Biochemist: The target is a MarR family transcriptional regulator from Priestia: MNDESKDWRRHLSQKESLICFRLSLDMMKEERINLTEKEMMEVCGYKHMKSFKNHLSKLIEKGIIVIKKDEDYVDKPYCFDPDYVEYNEVGPRMYFRPLRNLQYTT

The starting antibody Fv, numbered sequentially along its heavy (H:) and light (L:) chains, is: VH: EVQLVESGGGLVQPGGSLRLSCAASGFTYPGPRAHWVRQAPGKGLEWVASINLYIGGTSYADSVKGRFTISADTSKNTAYLQMNSLRAEDTAVYYCARDALDKYEYDQYFAYWGQGTLVTVSS VL: DIQMTQSPSSLSASVGDRVTITCRASQSIGSNLAWYQQKPGKAPKLLIYSASTLQSGVPSRFSGSRSGTDFTLTISSLQPEDFATYYCQQLYSRPYTFGQGTKVEIK

Here is the predicted structure of the unmutated complex.
């Protein structure tokens, strides 16, 4: 890996991006994903929870998805970080800002 | 052993600028975010800003929006806080903090803190 | 913004006493609350996260609990090293607000 390894933190994999897009269609108030973990797996097209959770854990490690425990949503603990959500007349959707404040060296 | 070391504090006049640094080392299970928290003399803790080190999202307390900028240089394992248009009420010890992921709960929390650096804004 | 109202602002107690500190959120935050200990001249130290989970290395005399939007930090038998200021913090939504702090003084 050359300098591209220093840029991986700014970049979601193609699968990670597709997961974010699909899950964002079921976003509710306060950026909560209105789906159980099993439903998340199913709508993202995964047949096996282990495979789905491997990708989900990467989104959590990157801070795109956060866990917010709430007794009103015990089986739906996953939220998008609001820094990556914008709202319009259609509703909320994901977006990512450029990493202007990060500096890289060669 | 995780260490966070702040630097760059000092005495500055109102309207002036300072840049704080937070050098990090020793992480085994780093979380994705760095934070700045300040504490005015004799007062409580106030969250100031956060940055996501992977994808660059930033957020700020209303009291500092437009004046402070959080950034990071991942090659140096260092976060920064650029403070412009400083006011007397910005006088505080500034701590950097990092979250960590609990592998069983995936909770966010400010698990690691530096020792703080003092910023004094006075005429 | 979510306000965190912490009480009391200070207290004095003897070694061995049971000490209770409370924090109330202005809206539901689930269990997304942390407790910190700060000794004079030192950085805060995480004690409890997720309202009731003890951080590794924290003595078992510390405990946390939740009832609705009311959160409690309890020290079951106060020790001399527990002289400190204690803060709650909500981590449900930005800004990640802290309570005003509770200073615990040992008689």
């Amino acid at each position: 890996m050359n300098d591209e390894s220093k840029d991986w933190r700014r970049h979601l994999s193609q699968k990670e991006s597709l997961i974010c897009f699909r899950l964002s269609l079921d976003m509710m108030k306060e950026e909560r994903i209105n789906l159980t973990e099993k439903e998340m797996m199913e709508v993202c097209g995964y047949k096996h929870m282990k495979s789905f959770k491997n990708h989900l854990s990467k989104l959590i490690e990157k801070g795109i998805i956060v866990i917010k425990k709430d007794e009103d949503y015990v089986d739906k603990p996953y939220c998008f970080d609001p820094d990556y959500v914008e709202y319009n007349e259609v509703g909320p959707r994901m977006y990512f800002r450029p990493l202007r404040n990060l500096q890289y060296t060669t | 052993e995780v260490q966070l070391v702040e630097s760059g504090g000092g005495l500055v006049q109102p309207g002036g600028s300072l840049r704080l640094s937070c050098a990090a080392s020793g992480f085994t299970y780093p979380g994705p975010r760095a934070h700045w928290v300040r504490q005015a003399p004799g007062k409580g803790l106030e969250w100031v800003a956060s940055i996501n080190l992977y994808i660059g999202g930033t957020s700020y307390a209303d009291s500092v929006k437009g004046r402070f900028t959080i950034s990071a240089d991942t090659s140096k394992n260092t976060a920064y806080l650029q403070m412009n248009s400083l006011r007397a009420e910005d006088t505080a010890v500034y701590y950097c903090a990092r979250d960590a992921l609990d592998k069983y709960e995936y909770d966010q929390y400010f698990a690691y803190w530096g020792q703080g650096t003092l910023v004094t804004v006075s005429s | 913004d979510i306000q965190m109202t912490q009480s009391p602002s200070s207290l004095s107690a003897s070694v061995g006493d049971r000490v209770t500190i409370t924090c109330r959120a202005s809206q539901s935050i689930g269990s997304n609350l942390a407790w910190y200990q700060q000794k004079p001249g030192k950085a805060p130290k995480l004690l409890i996260y997720s309202a009731s989970t003890l951080q590794s290395g924290v003595p078992s005399r510390f405990s946390g609990s939740r009832s609705g939007t009311d959160f409690t930090l309890t020290i079951s038998s106060l020790q001399p090293e527990d002289f400190a200021t204690y803060y709650c913090q909500q981590l449900y939504s930005r800004p990640y607000t802290f309570g005003q702090g509770t200073k615990v003084e040992i008689k």

Structural biologist: Every structure and change in binding here is a computed prediction, unconfirmed by measurement.

Biochemist: What does H:p.Leu101Asp/H:p.Tyr106Trp do?

Structural biologist: Predicted affinity falls, so the starting design remains the current lead. In CDR-H3, H:Leu101 rests against target Glu61, and H:Tyr106 against target Ile60 and Ile67. The variant cannot be placed reliably. Aspartate might repel Glu61, or tryptophan might crowd the isoleucines.

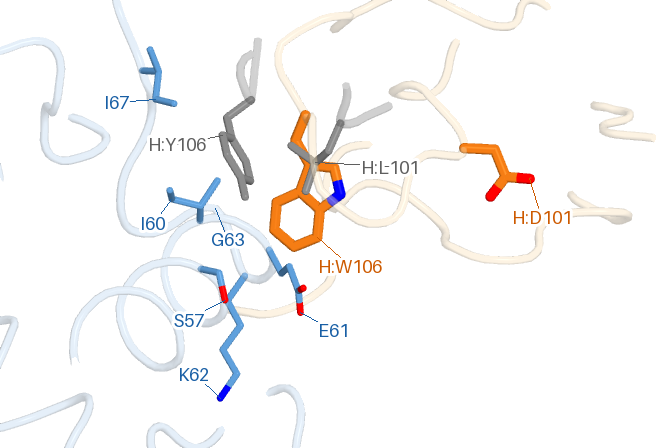
H:p.Leu101Asp/H:p.Tyr106Trp superposed on the earlier pose near target Ile60, Glu61 and Ile67, with old side chains gray, new ones orange and target residues blue. Each close-up shows one of several predicted models, with close polar atoms joined by dashes; a bond that most other predictions lack is treated as absent in the text.

Biochemist: And L:p.Ser28Arg?

Structural biologist: It is predicted to bind better and becomes the current lead. The CDR-L1 serine grazes target Asp70, while the arginine grazes target Glu30 in a shifted pose. Positive charge may suit these acidic surroundings, but such faint contacts hardly explain the gain.

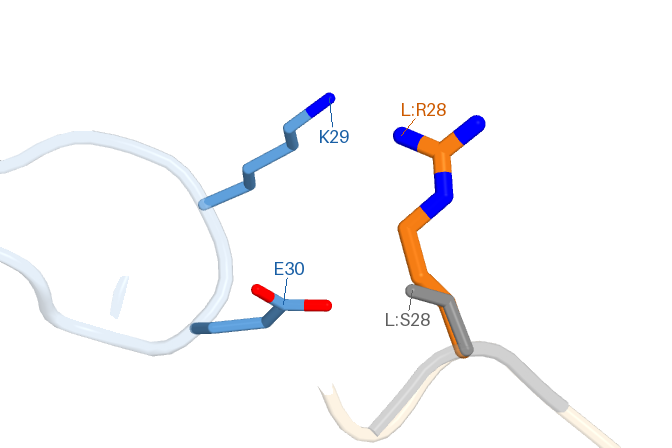
L:p.Ser28Arg near target Lys29 and Glu30, with the old binder superposed on the new pose.

Biochemist: What about H:p.Tyr29Asp/L:p.Tyr49Ile?

Structural biologist: Predicted affinity is essentially unchanged, and the lead stays. Neither residue at H:29 engages the target steadily, and the light framework substitution loses only a glancing contact with target Lys69. The pose shifts, bringing H:Gln108 against target Val66. Both tyrosines seem peripheral.

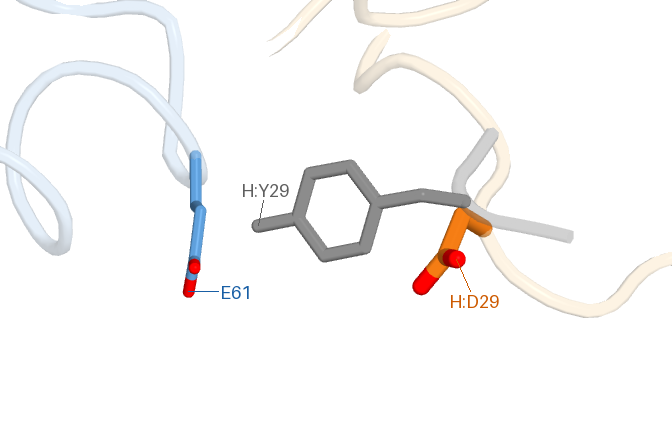
H:p.Tyr29Asp near target Glu61.

Biochemist: How does H:p.Ile51Thr/L:p.Ser50Arg/L:p.Arg94Tyr fare?

Structural biologist: Predicted affinity falls sharply, with no dependable pose. In the lead, H:Ile51 and L:Ser50 merely brush target Thr105 and Lys69, respectively, but L:Arg94 in CDR-L3 forms salt bridges with target Asp81 and Asp83. Removing that charge, or adding one beside Lys69, could be responsible.

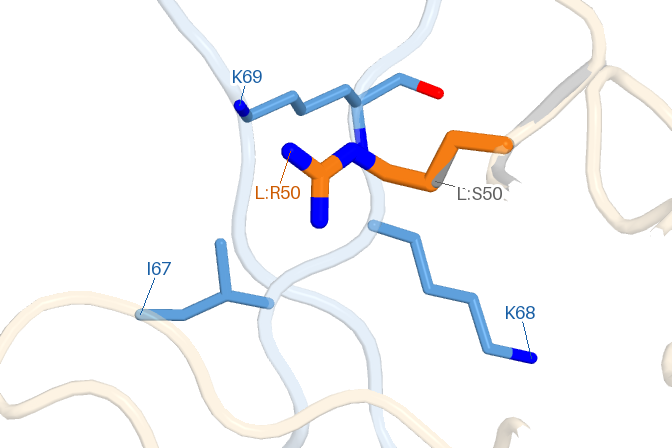
L:p.Ser50Arg superposed on the earlier pose near target Lys68 and Lys69.

Biochemist: What happens with H:p.Arg33Tyr/L:p.Arg28Ser?

Structural biologist: It is predicted to bind much worse. H:Arg33 in CDR-H1 hydrogen-bonds to the backbone of target Gly63 and pairs with target Asp81. Tyrosine cannot keep that ion pair, and the light-chain substitution undoes the earlier gain. No reliable pose emerges, and their effects cannot be separated.

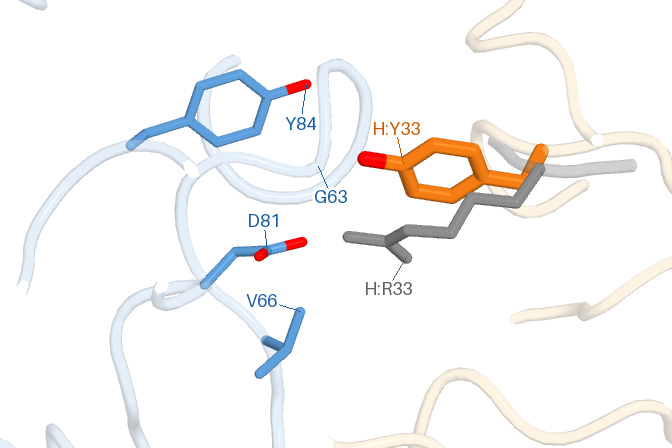
H:p.Arg33Tyr near target Gly63, Asp81 and Tyr84.

Biochemist: And L:p.Asn32Asp alone?

Structural biologist: Predicted affinity falls. This CDR-L1 asparagine lies against target Lys68 and hydrogen-bonds to it. An acid looks attractive beside lysine, yet the variant's placement is uncertain. The neutral amide, which can donate as well as accept hydrogen bonds, may be what matters.

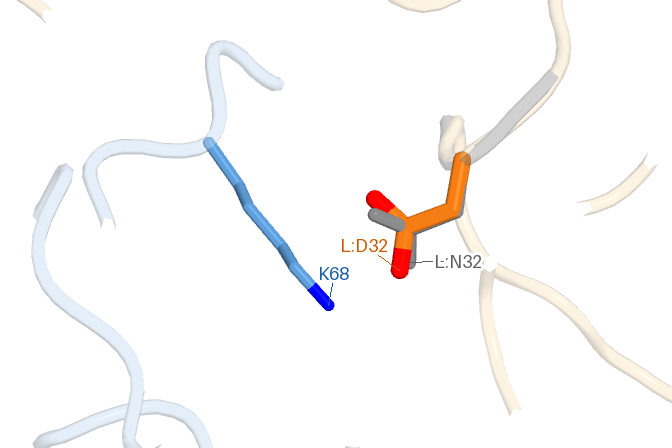
L:p.Asn32Asp superposed on the earlier pose beside target Lys68.

Biochemist: What comes of L:p.Gly30Lys/L:p.Ser31Glu/L:p.Thr53Tyr?

Structural biologist: A steep fall in predicted affinity, without a trustworthy pose. In the lead, the L:Gly30 backbone hydrogen-bonds to target Glu30, L:Ser31 touches target Asp70, and L:Thr53 skims target Lys69. Glutamate could repel Asp70, while replacing glycine could strain CDR-L1.

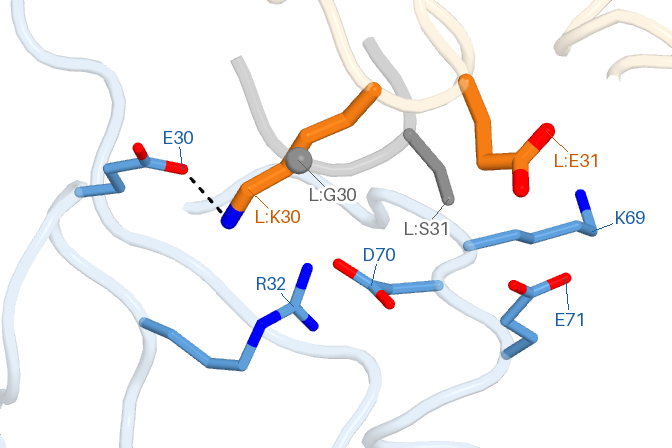
L:p.Gly30Lys/L:p.Ser31Glu near target Glu30, Asp70 and Glu71.

Biochemist: How about H:p.Asn52Arg/H:p.Ile55Leu in CDR-H2?

Structural biologist: That variant is predicted to bind far worse. H:Asn52 hydrogen-bonds to target Tyr84 and the Lys62 backbone, while H:Ile55 nestles against target His11 and Tyr84. The new arrangement is unresolved. A long arginine may not fit the asparagine's place, though neither substitution is isolated.

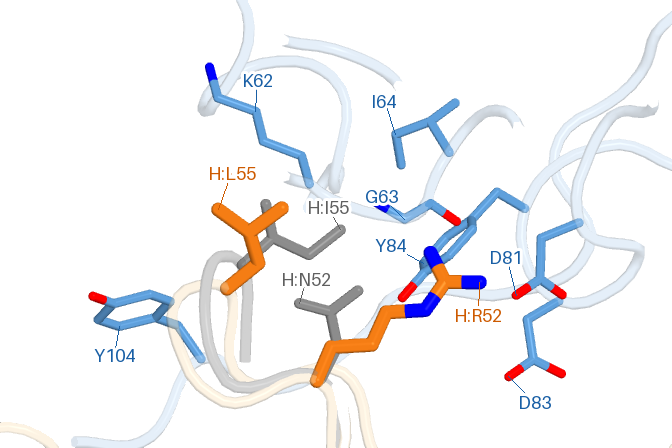
H:p.Asn52Arg/H:p.Ile55Leu superposed on the earlier pose near target Lys62, Ile64 and Tyr84.

Biochemist: What does L:p.Asn32Tyr give?

Structural biologist: Predicted affinity falls a long way, and no convincing pose remains. A bulky ring replaces the amide that bonds to target Lys68. Together with the aspartate result, this suggests that both size and hydrogen-bonding pattern matter here.

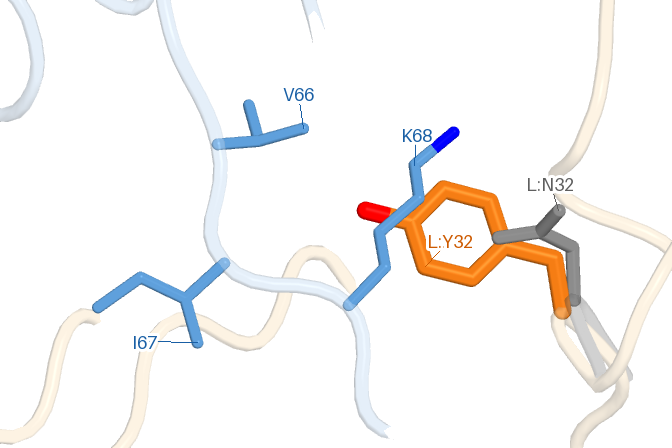
L:p.Asn32Tyr superposed on the earlier pose near target Ile67 and Lys68.

Biochemist: And H:p.Arg33Tyr/L:p.Leu91Met/L:p.Arg94Phe?

Structural biologist: It is predicted to bind much worse and cannot be positioned with confidence. L:Leu91 only grazes target Lys68 in the lead, but the replaced arginines both pair with target Asp81, and L:Arg94 also with Asp83. Leaving that acidic loop without either charge is a plausible cause.

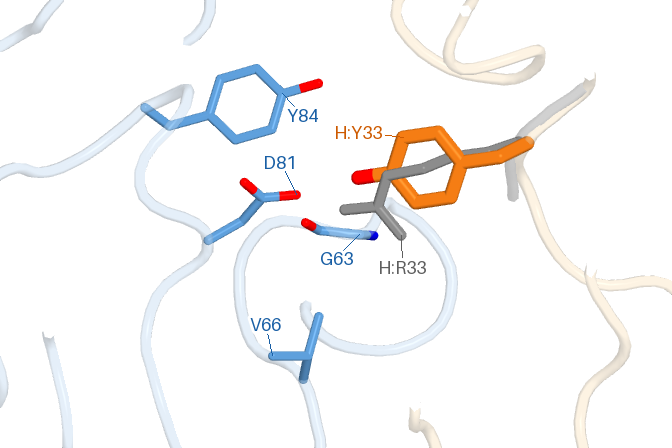
H:p.Arg33Tyr superposed on the earlier pose near target Gly63, Asp81 and Tyr84.

Biochemist: What about H:p.Arg33Asp by itself?

Structural biologist: Predicted affinity falls heavily, and the pose is uncertain. Aspartate probably repels target Asp81, the arginine's partner, and may be too short to donate or support any bond to the target Gly63 backbone.

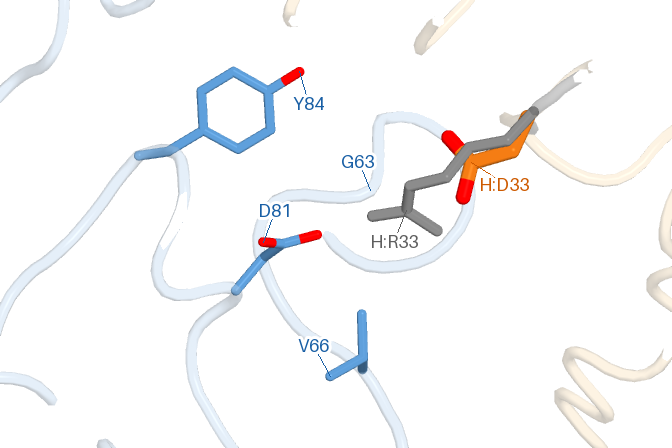
H:p.Arg33Asp near target Gly63 and Asp81.

Biochemist: How does H:p.Tyr54Phe/L:p.Asn32Arg turn out?

Structural biologist: It is predicted to bind far worse, with no settled pose. H:Tyr54 in CDR-H2 leans on target Glu61 and Lys62, and phenylalanine removes only its hydroxyl. Arginine puts bulk and like charge beside target Lys68. I suspect the latter, given that position's sensitivity, but either could contribute.

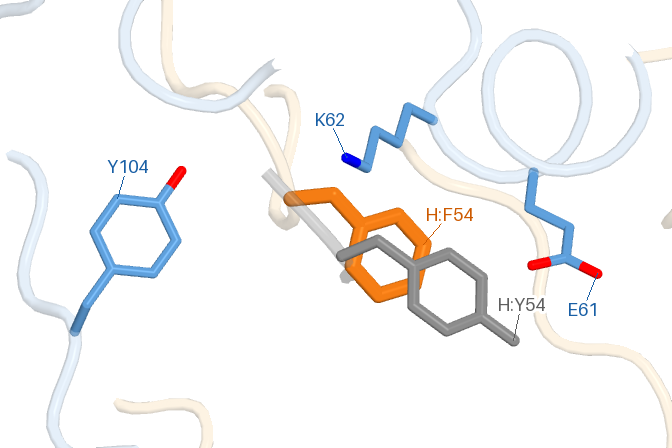
H:p.Tyr54Phe near target Glu61 and Lys62.

Biochemist: And H:p.Arg33Tyr/L:p.Ser93Arg?

Structural biologist: Predicted affinity rises, making this the current lead. H:Tyr33 retains the bond to the target Gly63 backbone and replaces the Asp81 salt bridge with hydrogen bonds to Asp81 and Tyr84. L:Ser93 has no steady contact, whereas L:Arg93 pairs with target Glu31 and Glu86 and lies against Pro82, despite nearby Arg100. H:Ile55 also gains target Trp8.

Neither substitution is isolated. Unlike the earlier H:Tyr33 variants, this one keeps L:Arg28 and L:Arg94 and adds L:Arg93, so the tyrosine's effect may depend on that context.

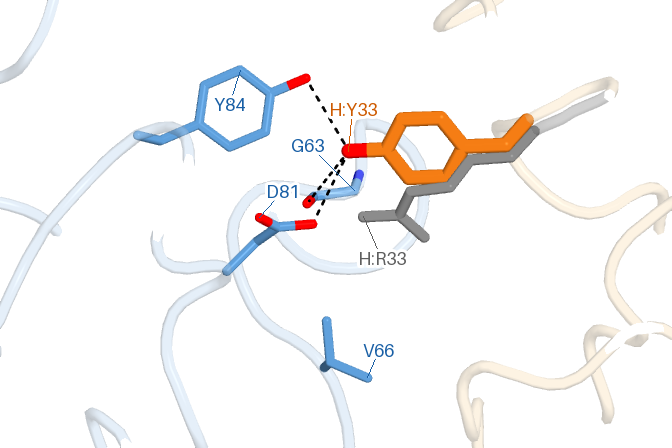
H:p.Arg33Tyr near target Gly63, Asp81 and Tyr84.

Biochemist: What does H:p.Pro32Arg/H:p.Tyr54Phe/L:p.Arg28Gly do?

Structural biologist: Predicted affinity falls steeply. In the current lead, L:Arg28 forms salt bridges with target Glu30 and Glu89, which glycine gives up. H:Arg32 touches target Glu61 instead of the proline's Gly63, and H:Phe54 keeps Glu61 but loses Lys62. H:Ile55 gains target Lys62 but loses Trp8 and Ile64, and H:Tyr106 loses Val66. The damage appears spread over both chains.

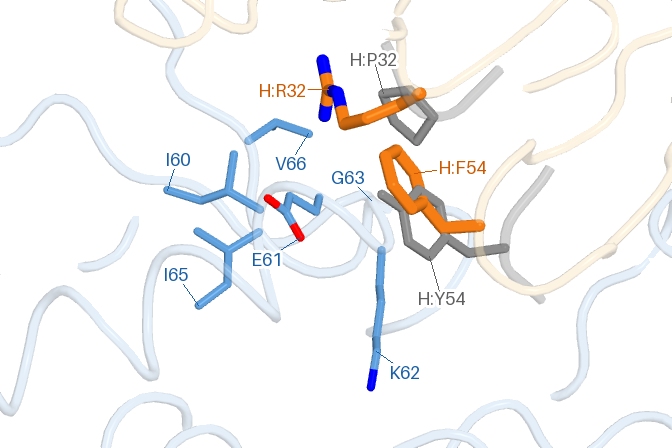
H:p.Pro32Arg/H:p.Tyr54Phe near target Glu61, Lys62 and Gly63.

Biochemist: What about H:p.Gly56His/L:p.Arg28Tyr?

Structural biologist: It is predicted to bind much worse and lacks a credible pose. Tyrosine cannot supply the salt bridges to target Glu30 and Glu89. H:Gly56 has no steady contact in the lead, though histidine might disturb the shape of CDR-H2.

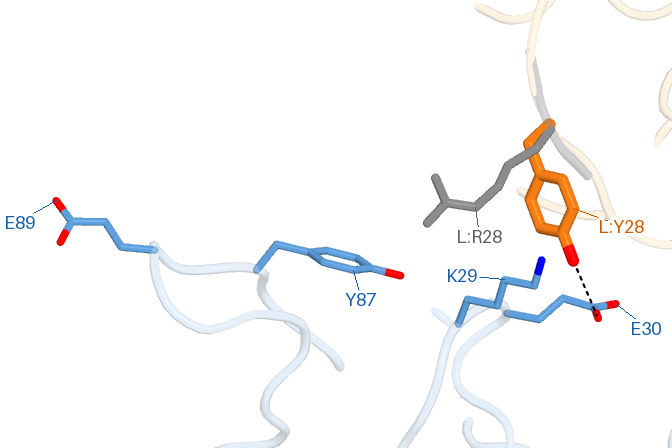
L:p.Arg28Tyr near target Glu30 and Glu89.

Biochemist: And H:p.Pro32Asn/L:p.Ser50Gln?

Structural biologist: The fall in predicted affinity is large. H:Asn32 leaves target Gly63 to touch Glu61 and bond to the Ile60 backbone. L:Gln50 only skims target Lys68 and Lys69, where serine sits against Lys69. The pose shifts, H:Tyr33 loses its bonds to Gly63 and Asp81, and H:Ile55 loses Trp8. The rigid proline may help position its neighbor, although it never changes alone.

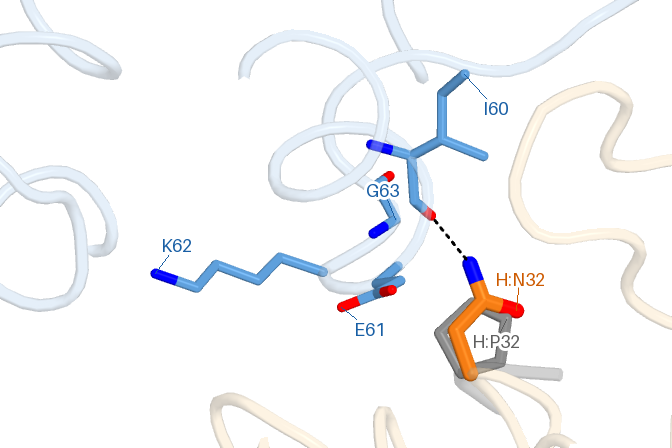
H:p.Pro32Asn near target Ile60, Glu61 and Gly63.

Biochemist: How does H:p.Tyr33Lys/L:p.Arg94Phe compare?

Structural biologist: It is predicted to bind worse. H:Lys33 gives up the tyrosine's hydrogen bonds and takes over the salt bridges to target Asp81 and Asp83, while L:Phe94 lies against target Asp83, Leu99 and Arg100. H:Pro32 gains target Lys62 and L:Tyr96 bonds to Asp83, but H:Tyr106 loses Ile60 and L:Arg93 loses Glu86. Relocating the charge apparently compensates incompletely.

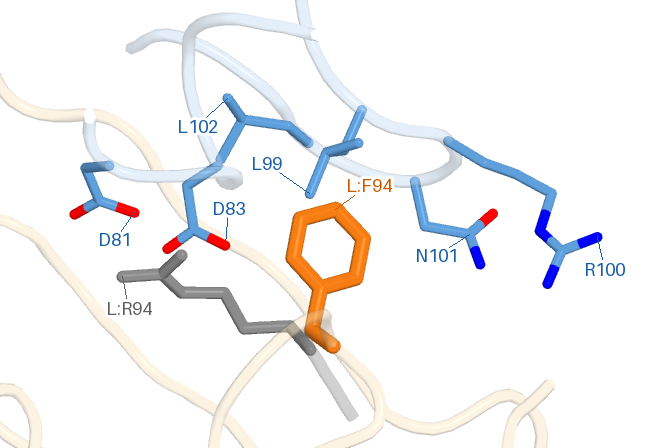
L:p.Arg94Phe near target Asp83, Leu99 and Arg100.

Biochemist: What happens with H:p.Ile55Leu/H:p.Gln108Gly/L:p.Ser31Ala?

Structural biologist: Predicted affinity rises, and this becomes the current lead. H:Leu55 keeps target His11, Ile64 and Tyr84, trading Trp8 for Lys62. H:Gly108 sheds faint contacts with target Val66, Lys68 and Asp81. L:Ala31 still touches target Asp70, without serine's hydrogen bond. H:Pro32 gains Lys62, while H:Tyr33 loses its Tyr84 bond. These mixed changes do not clearly explain the gain, but leucine's tolerance here points toward H:Arg52 in the earlier loss.

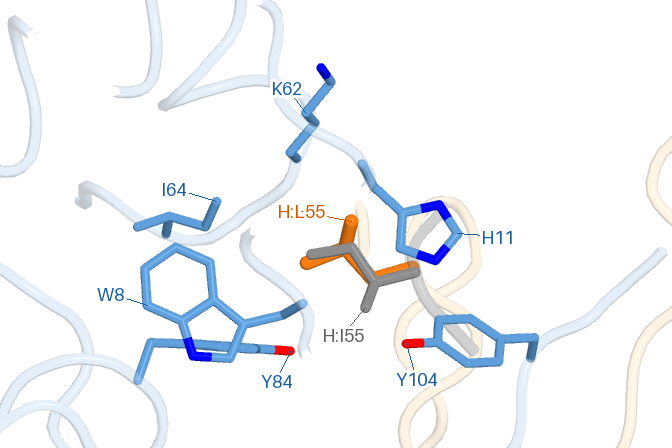
H:p.Ile55Leu among target Trp8, His11, Lys62, Ile64 and Tyr84.

Biochemist: Which design is best overall?

Structural biologist: That one, carrying H:p.Arg33Tyr/H:p.Ile55Leu/H:p.Gln108Gly/L:p.Ser28Arg/L:p.Ser31Ala/L:p.Ser93Arg. It is predicted to bind far better than the start, with moderate confidence in its interface: VH: EVQLVESGGGLVQPGGSLRLSCAASGFTYPGPYAHWVRQAPGKGLEWVASINLYLGGTSYADSVKGRFTISADTSKNTAYLQMNSLRAEDTAVYYCARDALDKYEYDGYFAYWGQGTLVTVSS VL: DIQMTQSPSSLSASVGDRVTITCRASQRIGANLAWYQQKPGKAPKLLIYSASTLQSGVPSRFSGSRSGTDFTLTISSLQPEDFATYYCQQLYRRPYTFGQGTKVEIK

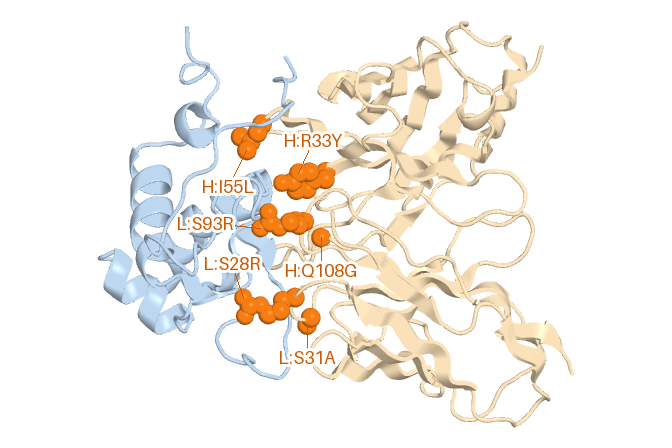
The final complex, target pale blue and binder pale orange, with side chains that differ from the start as orange spheres.

Biochemist: What does this target want from a binder?

Structural biologist: The predictions favor light-chain arginines facing its acidic patches: L:Arg28 for target Glu30 and Glu89, L:Arg93 for Glu31 and Glu86, and L:Arg94 for Asp81 and Asp83. They also favor well-fitted neutral hydrogen bonders: L:Asn32 at target Lys68, H:Asn52 at Tyr84 and the Lys62 backbone, and, alongside those arginines, H:Tyr33 at Asp81 and the Gly63 backbone. Packing comes from H:Pro32 against target Gly63, an aliphatic residue at H:55 against Ile64 and Tyr84, and H:Tyr106 against Ile60 and Val66.

They argue most directly against an acid at H:33, and against acid or bulk at L:32. Removing those light-chain arginines or replacing H:Pro32, H:Asn52 or H:Tyr106 also looks risky, though that evidence comes from combined substitutions.